Biochemist: What surface of the target does this binder cover?

Structural biologist: A patch of strands and neighbouring loops, reaching both ends of the chain, on a phage baseplate plug family protein from Piscirickettsia. The binder is a nanobody. All structures and binding effects here come from computation rather than measurement.

Biochemist: The target's sequence is: MAEIITLNSTYSNYTETVALESTAYIFTVRWNTRDETWRISIADTDGNAILSGLKLLPYSPLVQRYKLTNFITGELIGINTANQYEPPTRNNLGTDFKLFYLTQDEINEAI

The starting nanobody is: EVQLVESGGGVVQPGGSLRLSCVASRITSILKYMAWYRQTPGNQRDWLATISSKGIKFYADSVKGRFTVSRDNAKNTVYLQMNSLRPEDTALYYCRDPETGYWGQGTLVTVSS

Computed backbone of the complex, before any changes:
């Protein structure tokens, strides 16, 4: 069962610690005013960058296309629950737009 | 254009179960995502669950553990199994294709003693 990663839109640039697969990571969550998108950068707790500037789009997997060996085996994917195939707005990150973590098994259970 | 038809609604006692169906027709390919929503009078439609064509399932916290979404791609049908129903689950239930934005007509679920 996919798990929600809690995000919010209170601040246009913030960090939070997220535990994925029993390992802590630092997410930097930022609104890019120029192109009006939310972006996520992910680092380990030592500050080493893992993925930078990932654009949040609905139904678009964020991680596994990079084939990393130093990060999760699962996937991150956003869903816009307001029935629009739209990216999150400045104000609906964490409410209408939700970010999910899927385990590798959940990805592999596909029909 | 895509046509979505919900069915399986009815009256059930608290603690009971219902299984809703949503049949998609007039499609040229398997819909990549199908979602379930519900609506009570005077409120916006609430998202409940989404299922991908590959069977990946997403749930709102409010229904996680009680509702299960599934699909039969050969029949172009998506199901919502609702268990442990409560009076607050009383609503009009809709399926939707998020990619095109089409809605079904809805099927009414009433949970009442």
């Amino acid at each position: 069962m996919a798990e929600i990663i809690t995000l919010n839109s209170t601040y246009s640039n913030y960090t939070e610690t997220v535990a994925l697969e029993s390992t802590a990571y630092i997410f930097t969550v930022r609104w890019n005013t120029r192109d009006e998108t939310w972006r996520i950068s992910i680092a380990d707790t030592d500050g080493n960058a893992i993925l930078s500037g990932l654009k949040l789009l609905p139904y678009s997997p964020l991680v596994q296309r990079y084939k990393l060996t130093n990060f999760i085996t699962g996937e991150l994917i956003g869903i816009n629950t307001a029935n629009q195939y739209e990216p999150p707005t400045r104000n609906n990150l964490g409410t209408d737009f939700k970010l999910f973590y899927l385990t590798q098994d959940e990805i592999n259970e596909a029909i | 254009e895509v046509q979505l038809v919900e069915s399986g609604g009815g009256v059930v006692q608290p603690g009971g179960s219902l299984r809703l169906s949503c049949v998609a027709s007039r499609i040229t390919s398997i819909l990549k995502y199908m979602a379930w929503y519900r609506q009570t009078p005077g409120n916006q439609r609430d998202w409940l669950a989404t299922i991908s064509s590959k069977g990946i399932k997403f749930y709102a916290d409010s229904v996680k553990g009680r509702f299960t979404v599934s699909r039969d791609n050969a029949k172009n049908t998506v199901y919502l199994q609702m268990n442990s129903l409560r009076p607050e689950d009383t609503a009009l239930y809709y399926c939707r294709d998020p990619e095109t934005g089409y809605w079904g007509q809805g099927t009414l679920v009433t949970v009442s003693s």

How do they meet?

Structural biologist: Numbering sequentially, without an antibody scheme, the binder's CDR loops and its framework residues Tyr37, Trp47 and Lys64 make the contacts. Each step modifies the best design so far, the incumbent, and is compared with it.

Biochemist: Together, are the binder replacements Tyr33 to Arg, Lys54 to Leu and Arg96 to Lys a gain in affinity?

Structural biologist: No, predicted affinity drops sharply. The originals lie against the target's Tyr59, Ala110 and Asn83, respectively, while the variant has no reliable placement. Trading the CDR1 ring for a charge may hurt, but the three effects can't be separated.

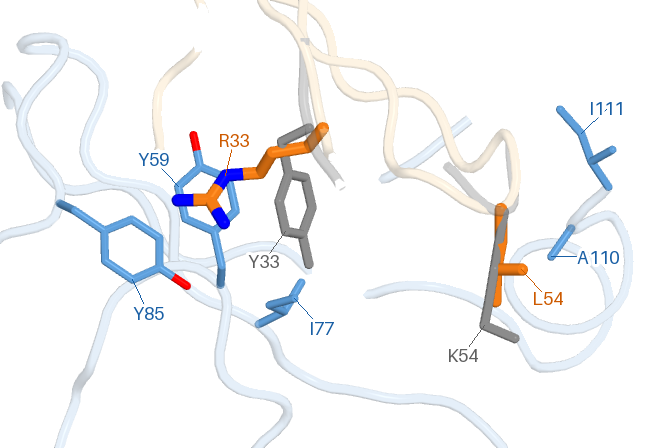
Tyr33 to Arg and Lys54 to Leu, overlaid on the earlier pose near the target's Tyr59, Ala110 and Ile111, with old side chains gray, new ones orange and target residues blue. The close-ups each come from a single predicted structure, whose polar contacts are dashed; the description keeps to bonds found in a majority of the models.

Biochemist: If we change the binder's own Tyr59 to Val, do we lose affinity?

Structural biologist: No, predicted affinity is kept. Either side chain at this CDR2 position rests on the target's Met1, so that contact seems not to need a ring.

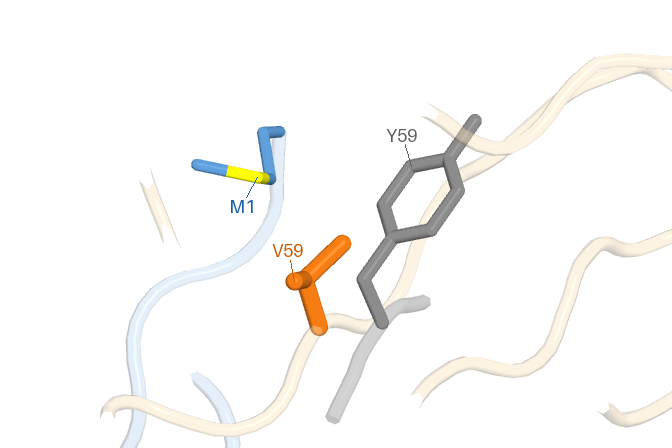
The binder's Tyr59 to Val, beside the target's Met1.

Biochemist: Does Lys54 to Arg make this a weaker binder?

Structural biologist: No, modelled binding is about the same. Lys in CDR2 leans on the target's Ala110, while Arg only grazes Ala110 and Ile111. Neither residue offers an acidic side chain for the charge to pair with.

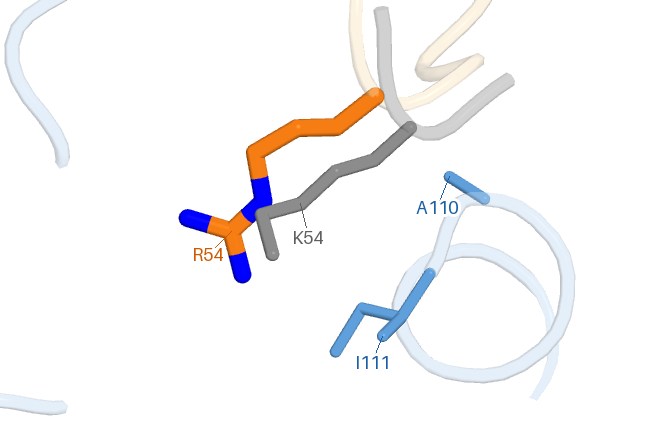
Lys54 to Arg, with the target's Ala110 and Ile111.

Biochemist: Is Lys54 to Met likely to make it stickier?

Structural biologist: No, the prediction is essentially unchanged. Met keeps the target's Ala110 and adds Ile111. A nonpolar chain suits both, yet brings no evident benefit, and the positive charge looks dispensable.

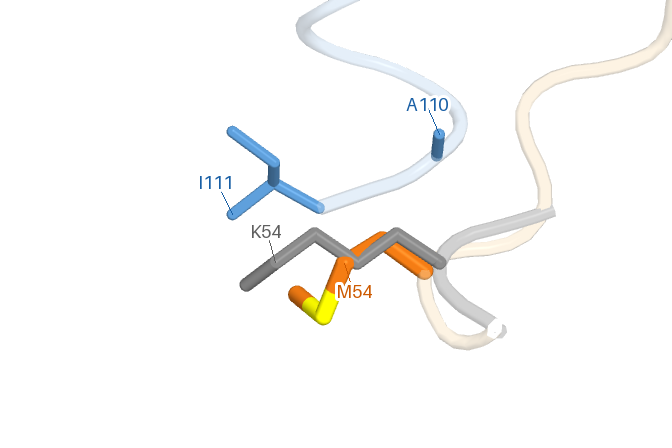
Lys54 to Met, with the target's Ala110 and Ile111.

Biochemist: Is binding preserved in the Phe58 to Leu variant?

Structural biologist: No, it's predicted to be reduced. The CDR2 ring nestles among the target's Ala2, Ile77, Ile79, Phe100 and Leu102, and with Leu the docking becomes uncertain. Leu is hydrophobic too, so size and flatness probably matter on this patch.

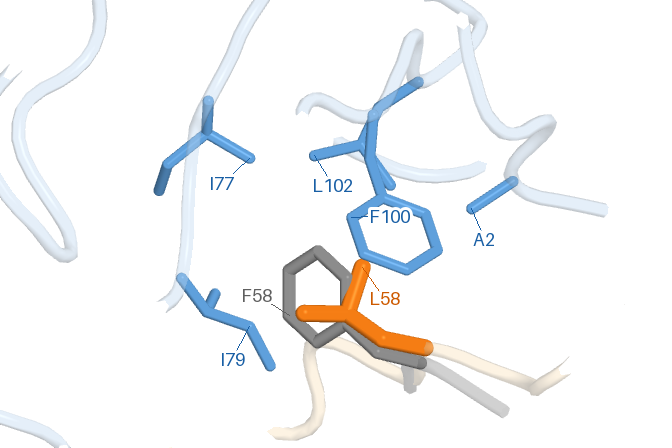
Phe58 to Leu, among the target's Ala2, Ile77, Ile79, Phe100 and Leu102.

Biochemist: Is Arg96 to Trp a gain-of-affinity replacement?

Structural biologist: No, it reduces predicted affinity. Arg, at the base of CDR3, lies against the target's Asn83, and the Trp variant finds no dependable position. A bulky, rigid side chain may fit this polar loop poorly as things stand.

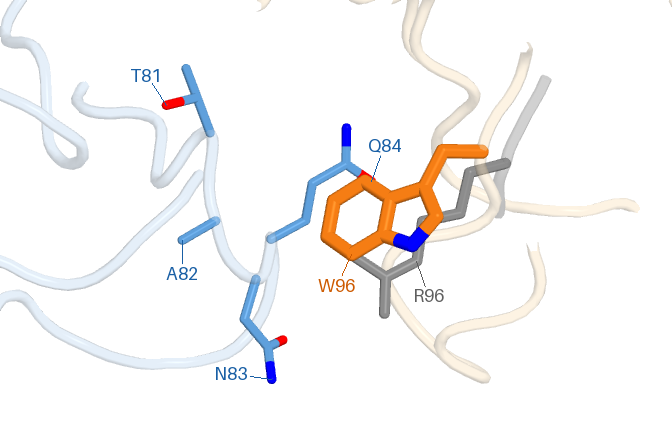
Arg96 to Trp, by the target's Thr81, Ala82, Asn83 and Gln84.

Biochemist: If we make Gly55 to Arg, do we lose affinity?

Structural biologist: No, computed affinity holds level. Gly in CDR2 hardly reaches the target's Ala110, whereas Arg settles against it, and the binder's Trp47 picks up the target's Ile79. There seems to be room, but no reward.

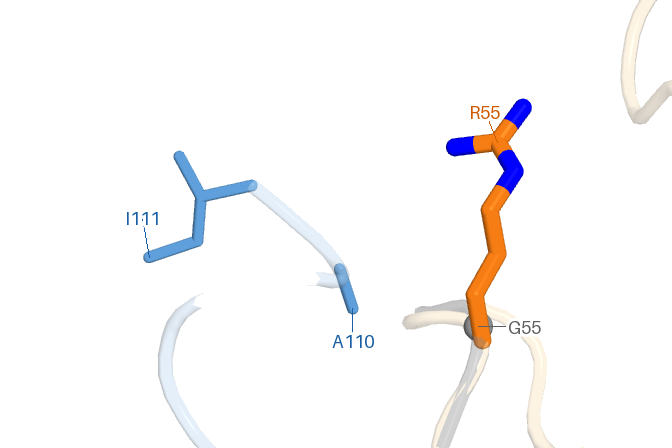
Gly55 to Arg, near the target's Ala110 and Ile111.

Biochemist: Do Lys54 to Arg, Phe58 to Tyr and Arg96 to Asp make a weaker binder?

Structural biologist: Yes, a far weaker one in the prediction, with no trustworthy arrangement. Arg54 is tolerated alone, so suspicion falls on the others. Tyr58 brings a hydroxyl to the target's hydrophobic patch, and Asp96 shortens the side chain and reverses the charge beside the target's Asn83. Either could contribute.

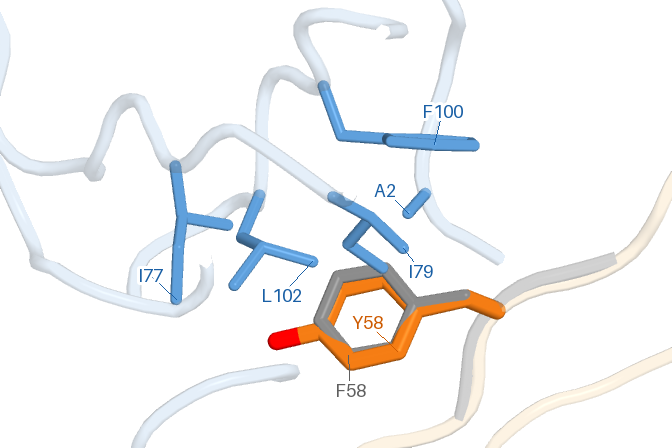
Phe58 to Tyr, overlaid on the earlier pose among the target's Ala2, Ile77, Ile79, Phe100 and Leu102.

Biochemist: Is Glu99 to Arg likely to make the binder stickier?

Structural biologist: Yes, it's predicted to be stickier. Glu in CDR3 just brushes the target's Tyr85, while Arg lies against it. A long, positively charged side chain plausibly suits an aromatic face better than a carboxylate does. This variant becomes the incumbent.

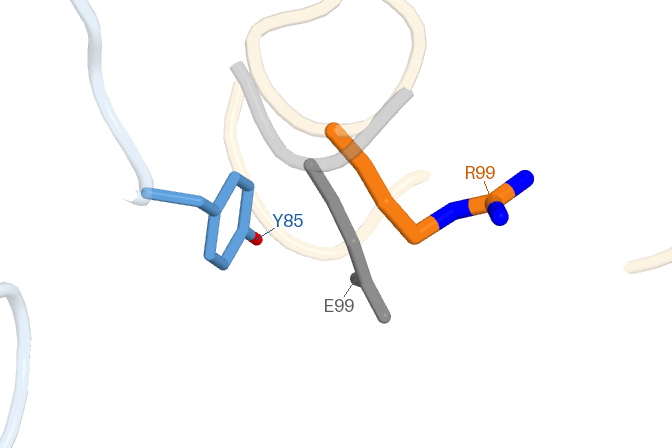
Glu99 to Arg, beside the target's Tyr85.

Biochemist: Is binding preserved with the binder's Lys57 to Phe, Tyr59 to Ile and Arg99 to Leu?

Structural biologist: No, modelled binding is greatly reduced. The originals skim the target's Ala2 and rest on its Met1 and Tyr85, respectively. The variant can't be placed with confidence. Giving up Arg99 may undo its benefit, but this step doesn't isolate that.

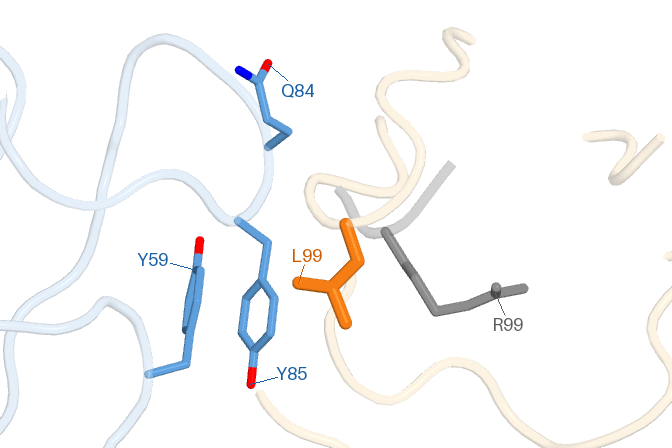
Arg99 to Leu, with the target's Tyr59, Gln84 and Tyr85.

Biochemist: Is Lys32 to Glu a gain-of-affinity replacement?

Structural biologist: Yes, predicted affinity improves. Neither residue at this CDR1 position touches the target consistently, so the contacts don't explain it. The new incumbent carries Glu32 and Arg99.

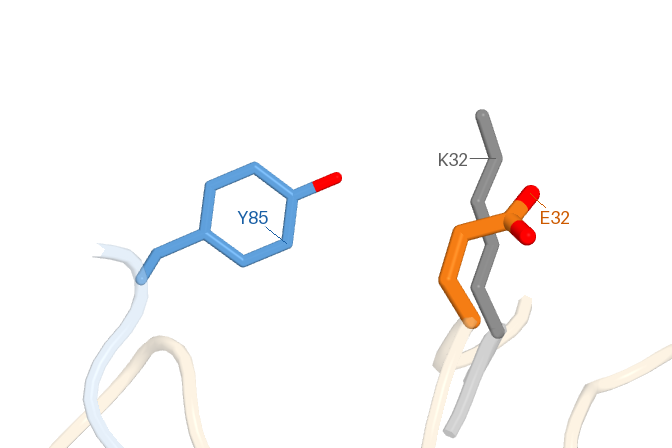
Lys32 to Glu, shown with the target's Tyr85.

Biochemist: If we make Ile56 to Leu, do we lose affinity?

Structural biologist: No, it's expected to hold. Both isomers sit in CDR2 against the target's Leu102 and Ala110, which apparently accept either branching pattern.

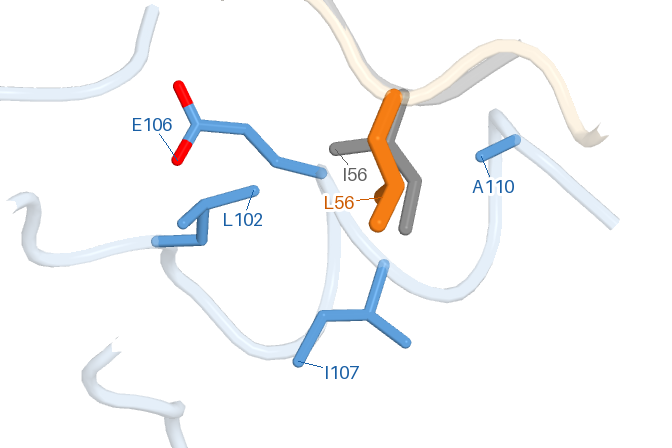
Ile56 to Leu, near the target's Leu102, Glu106, Ile107 and Ala110.

Biochemist: Do Lys54 to Tyr, Ile56 to Leu and Pro98 to Gln together weaken binding?

Structural biologist: No, computed binding is about level. Lys54 now only grazes the target's Ala110 and Ile111, whereas Tyr meets Ile111 and forms a backbone hydrogen bond with it. Leu56 keeps the old contacts. In CDR3, Pro98 rests on the target's Tyr59 and Asn83, and Gln moves to Gln84. The binder's Tyr33 and Arg99 also reach Gln84, and its Trp47 gains Ile79. Despite all that, the incumbent stays.

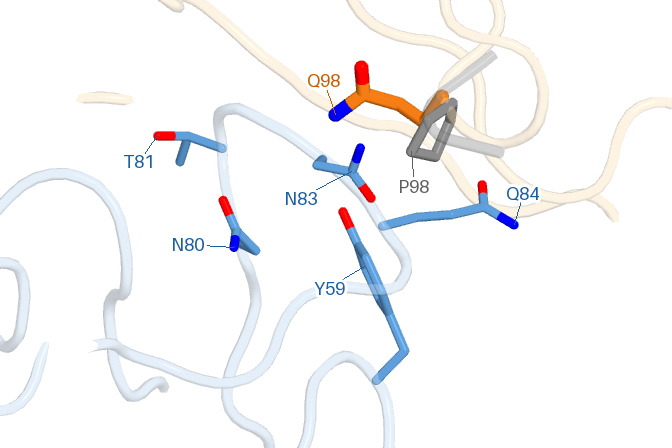
Pro98 to Gln, with the target's Tyr59, Asn80, Thr81, Asn83 and Gln84.

Biochemist: Is Lys54 to Tyr alone likely to make it stickier?

Structural biologist: No, the prediction is less sticky. The backbone bond to the target's Ile111 appears again, without the packing, and the contacts don't account for the loss. Leu56 and Gln98, or one of them, seem to offset it in the previous step.

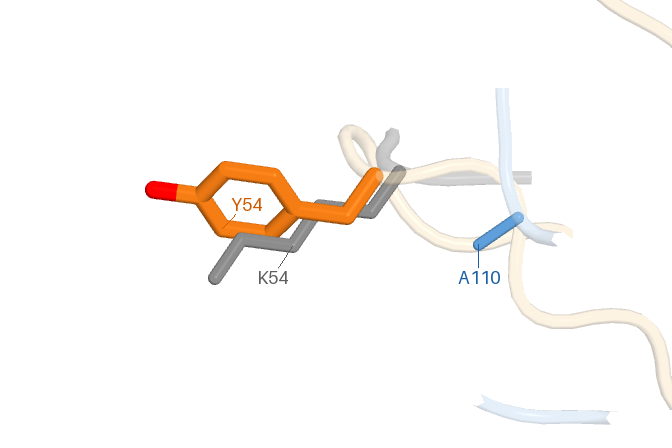
Lys54 to Tyr, beside the target's Ala110.

Biochemist: Is binding preserved in the Arg96 to Tyr variant?

Structural biologist: No, predicted binding is reduced. In the incumbent, Arg96 hydrogen-bonds to the backbone of the target's Ala82 and lies against Asn83. Tyr keeps only the Asn83 contact, so the missing bond may be the cost.

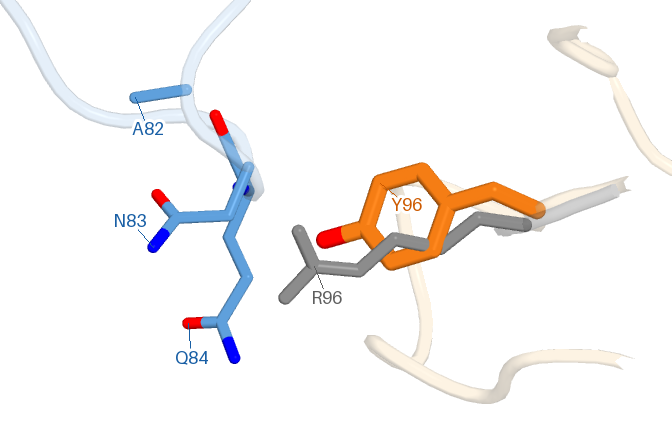
Arg96 to Tyr, by the target's Ala82, Asn83 and Gln84.

Biochemist: Are Arg96 to Tyr, Pro98 to Gln and Thr100 to Asn together a gain in affinity?

Structural biologist: Yes, predicted affinity improves greatly. Tyr96 now makes the backbone bond to the target's Ala82 and sits against that residue in place of Asn83. Where Pro98 merely touches the target's Tyr59 and Asn83, Gln hydrogen-bonds to Tyr59, meets Thr81 and pairs backbone to backbone with Gln84. Position 100 has no lasting contact either way. The binder's Glu32 and Tyr33 also gain hydrogen bonds to the target's Gln84, while its Ile56 loses Leu102.

Replacing proline frees a backbone NH and may let CDR3 settle so that Tyr96 fits, but no single replacement can claim the gain. All three join the incumbent.

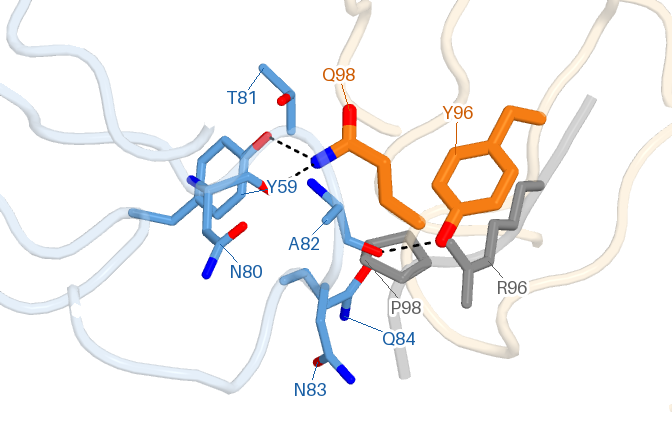
Pro98 to Gln and Arg96 to Tyr, with the target's Tyr59 and its loop region from Asn80 to Gln84.

Biochemist: If we make Phe58 to Pro, do we lose affinity?

Structural biologist: Yes, modelled affinity falls steeply. Phe now covers the target's Tyr59, Ile79, Phe100 and Leu102, and the Pro variant has no credible docking. Proline removes the aromatic ring and constrains the backbone, and both probably hurt.

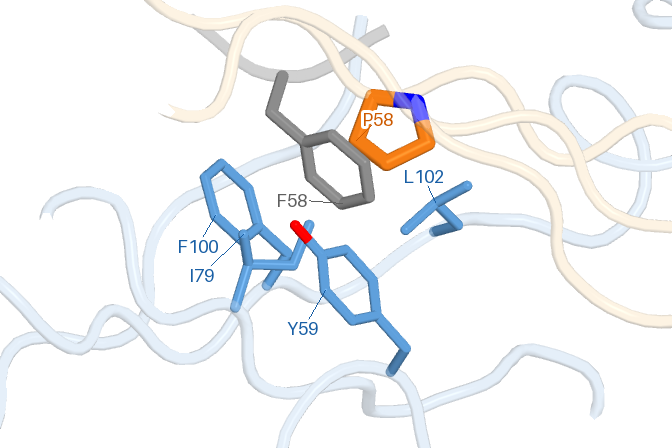
Phe58 to Pro, among the target's Tyr59, Ile79, Phe100 and Leu102.

Biochemist: Do Tyr33 to Ile, Thr50 to Asn and Ile56 to Val make a weaker binder?

Structural biologist: Yes, it's predicted to be much weaker, and its position is unresolved. In the incumbent, Tyr33 lies against the target's Tyr59 and Gln84, with a backbone hydrogen bond to Gln84. Thr50 in CDR2 skims the target's Tyr59 and Ile79, and Ile56 meets Ala110. Losing the ring is a plausible cause, though the other replacements may share the blame.

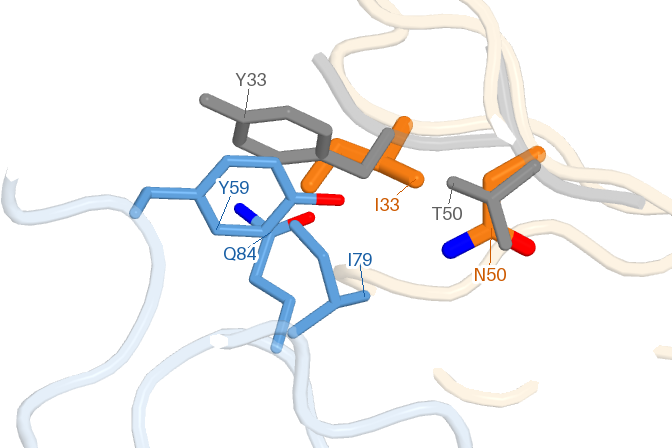
Tyr33 to Ile and Thr50 to Asn, with the target's Tyr59, Ile79 and Gln84.

Biochemist: Is Arg99 to Lys likely to make the binder stickier?

Structural biologist: No, it's expected to be about the same. Lys keeps the backbone hydrogen bond to the target's Gln84 and the packing against Gln84 and Tyr85, but drops the hydrogen bond to Tyr85. Elsewhere, the binder's Arg71 reaches the target's Ile111. A long cationic side chain seems sufficient, and the incumbent keeps Arg.

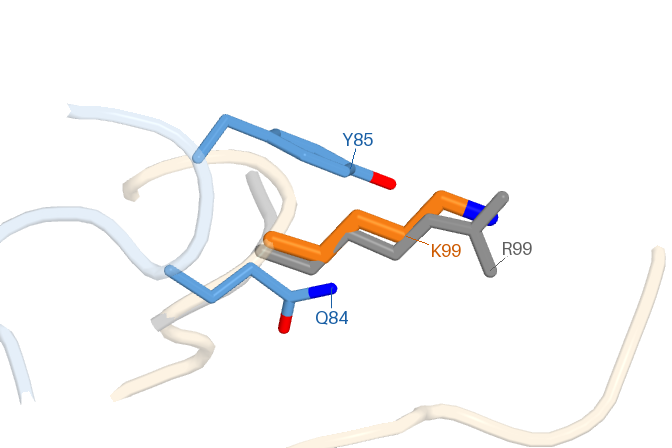
Arg99 to Lys, beside the target's Gln84 and Tyr85.

Biochemist: Which design comes out best overall?

Structural biologist: The one with Lys32 to Glu, Arg96 to Tyr, Pro98 to Gln, Glu99 to Arg and Thr100 to Asn. It is predicted to bind far better than the start, with a confidently modelled interface.

Its sequence is: EVQLVESGGGVVQPGGSLRLSCVASRITSILEYMAWYRQTPGNQRDWLATISSKGIKFYADSVKGRFTVSRDNAKNTVYLQMNSLRPEDTALYYCYDQRNGYWGQGTLVTVSS

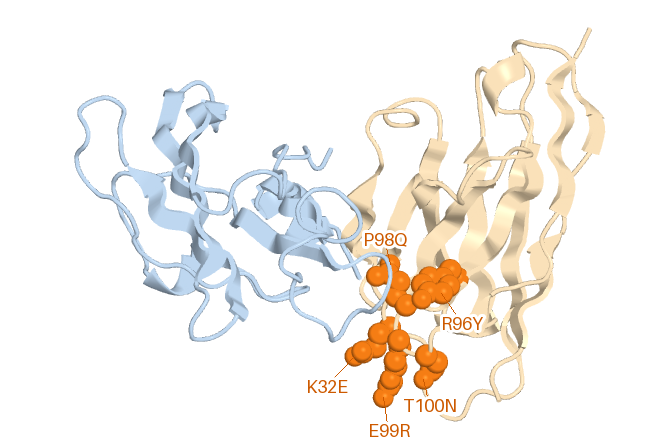
The whole final complex, with the target pale blue, the binder pale orange and the side chains that differ from the start as orange spheres.

Biochemist: So what does this target want from a binder?

Structural biologist: The predictions favor two kinds of grip. One is hydrophobic: the binder's Phe58 and Trp47 cover the patch around the target's Ile79 and Phe100. The other is largely polar, along the target's Thr81 to Tyr85 loop. There they favor Tyr96 and Gln98 together, in a design also carrying Asn100, plus Arg or Lys at binder position 99 and Glu at 32. The binder's Tyr37 bonds to that loop's backbone, and its Tyr33 bridges the target's Tyr59 and Gln84. Tyr33 looks worth keeping, though it is never replaced alone.

The edges are more forgiving: the binder accepts Arg or Met at 54, Arg at 55, Leu at 56 and Val at 59, without predicted gain. The predictions argue against Leu or Pro at binder position 58, Tyr alone at 54, and Trp or Tyr at 96 without accompanying changes in CDR3.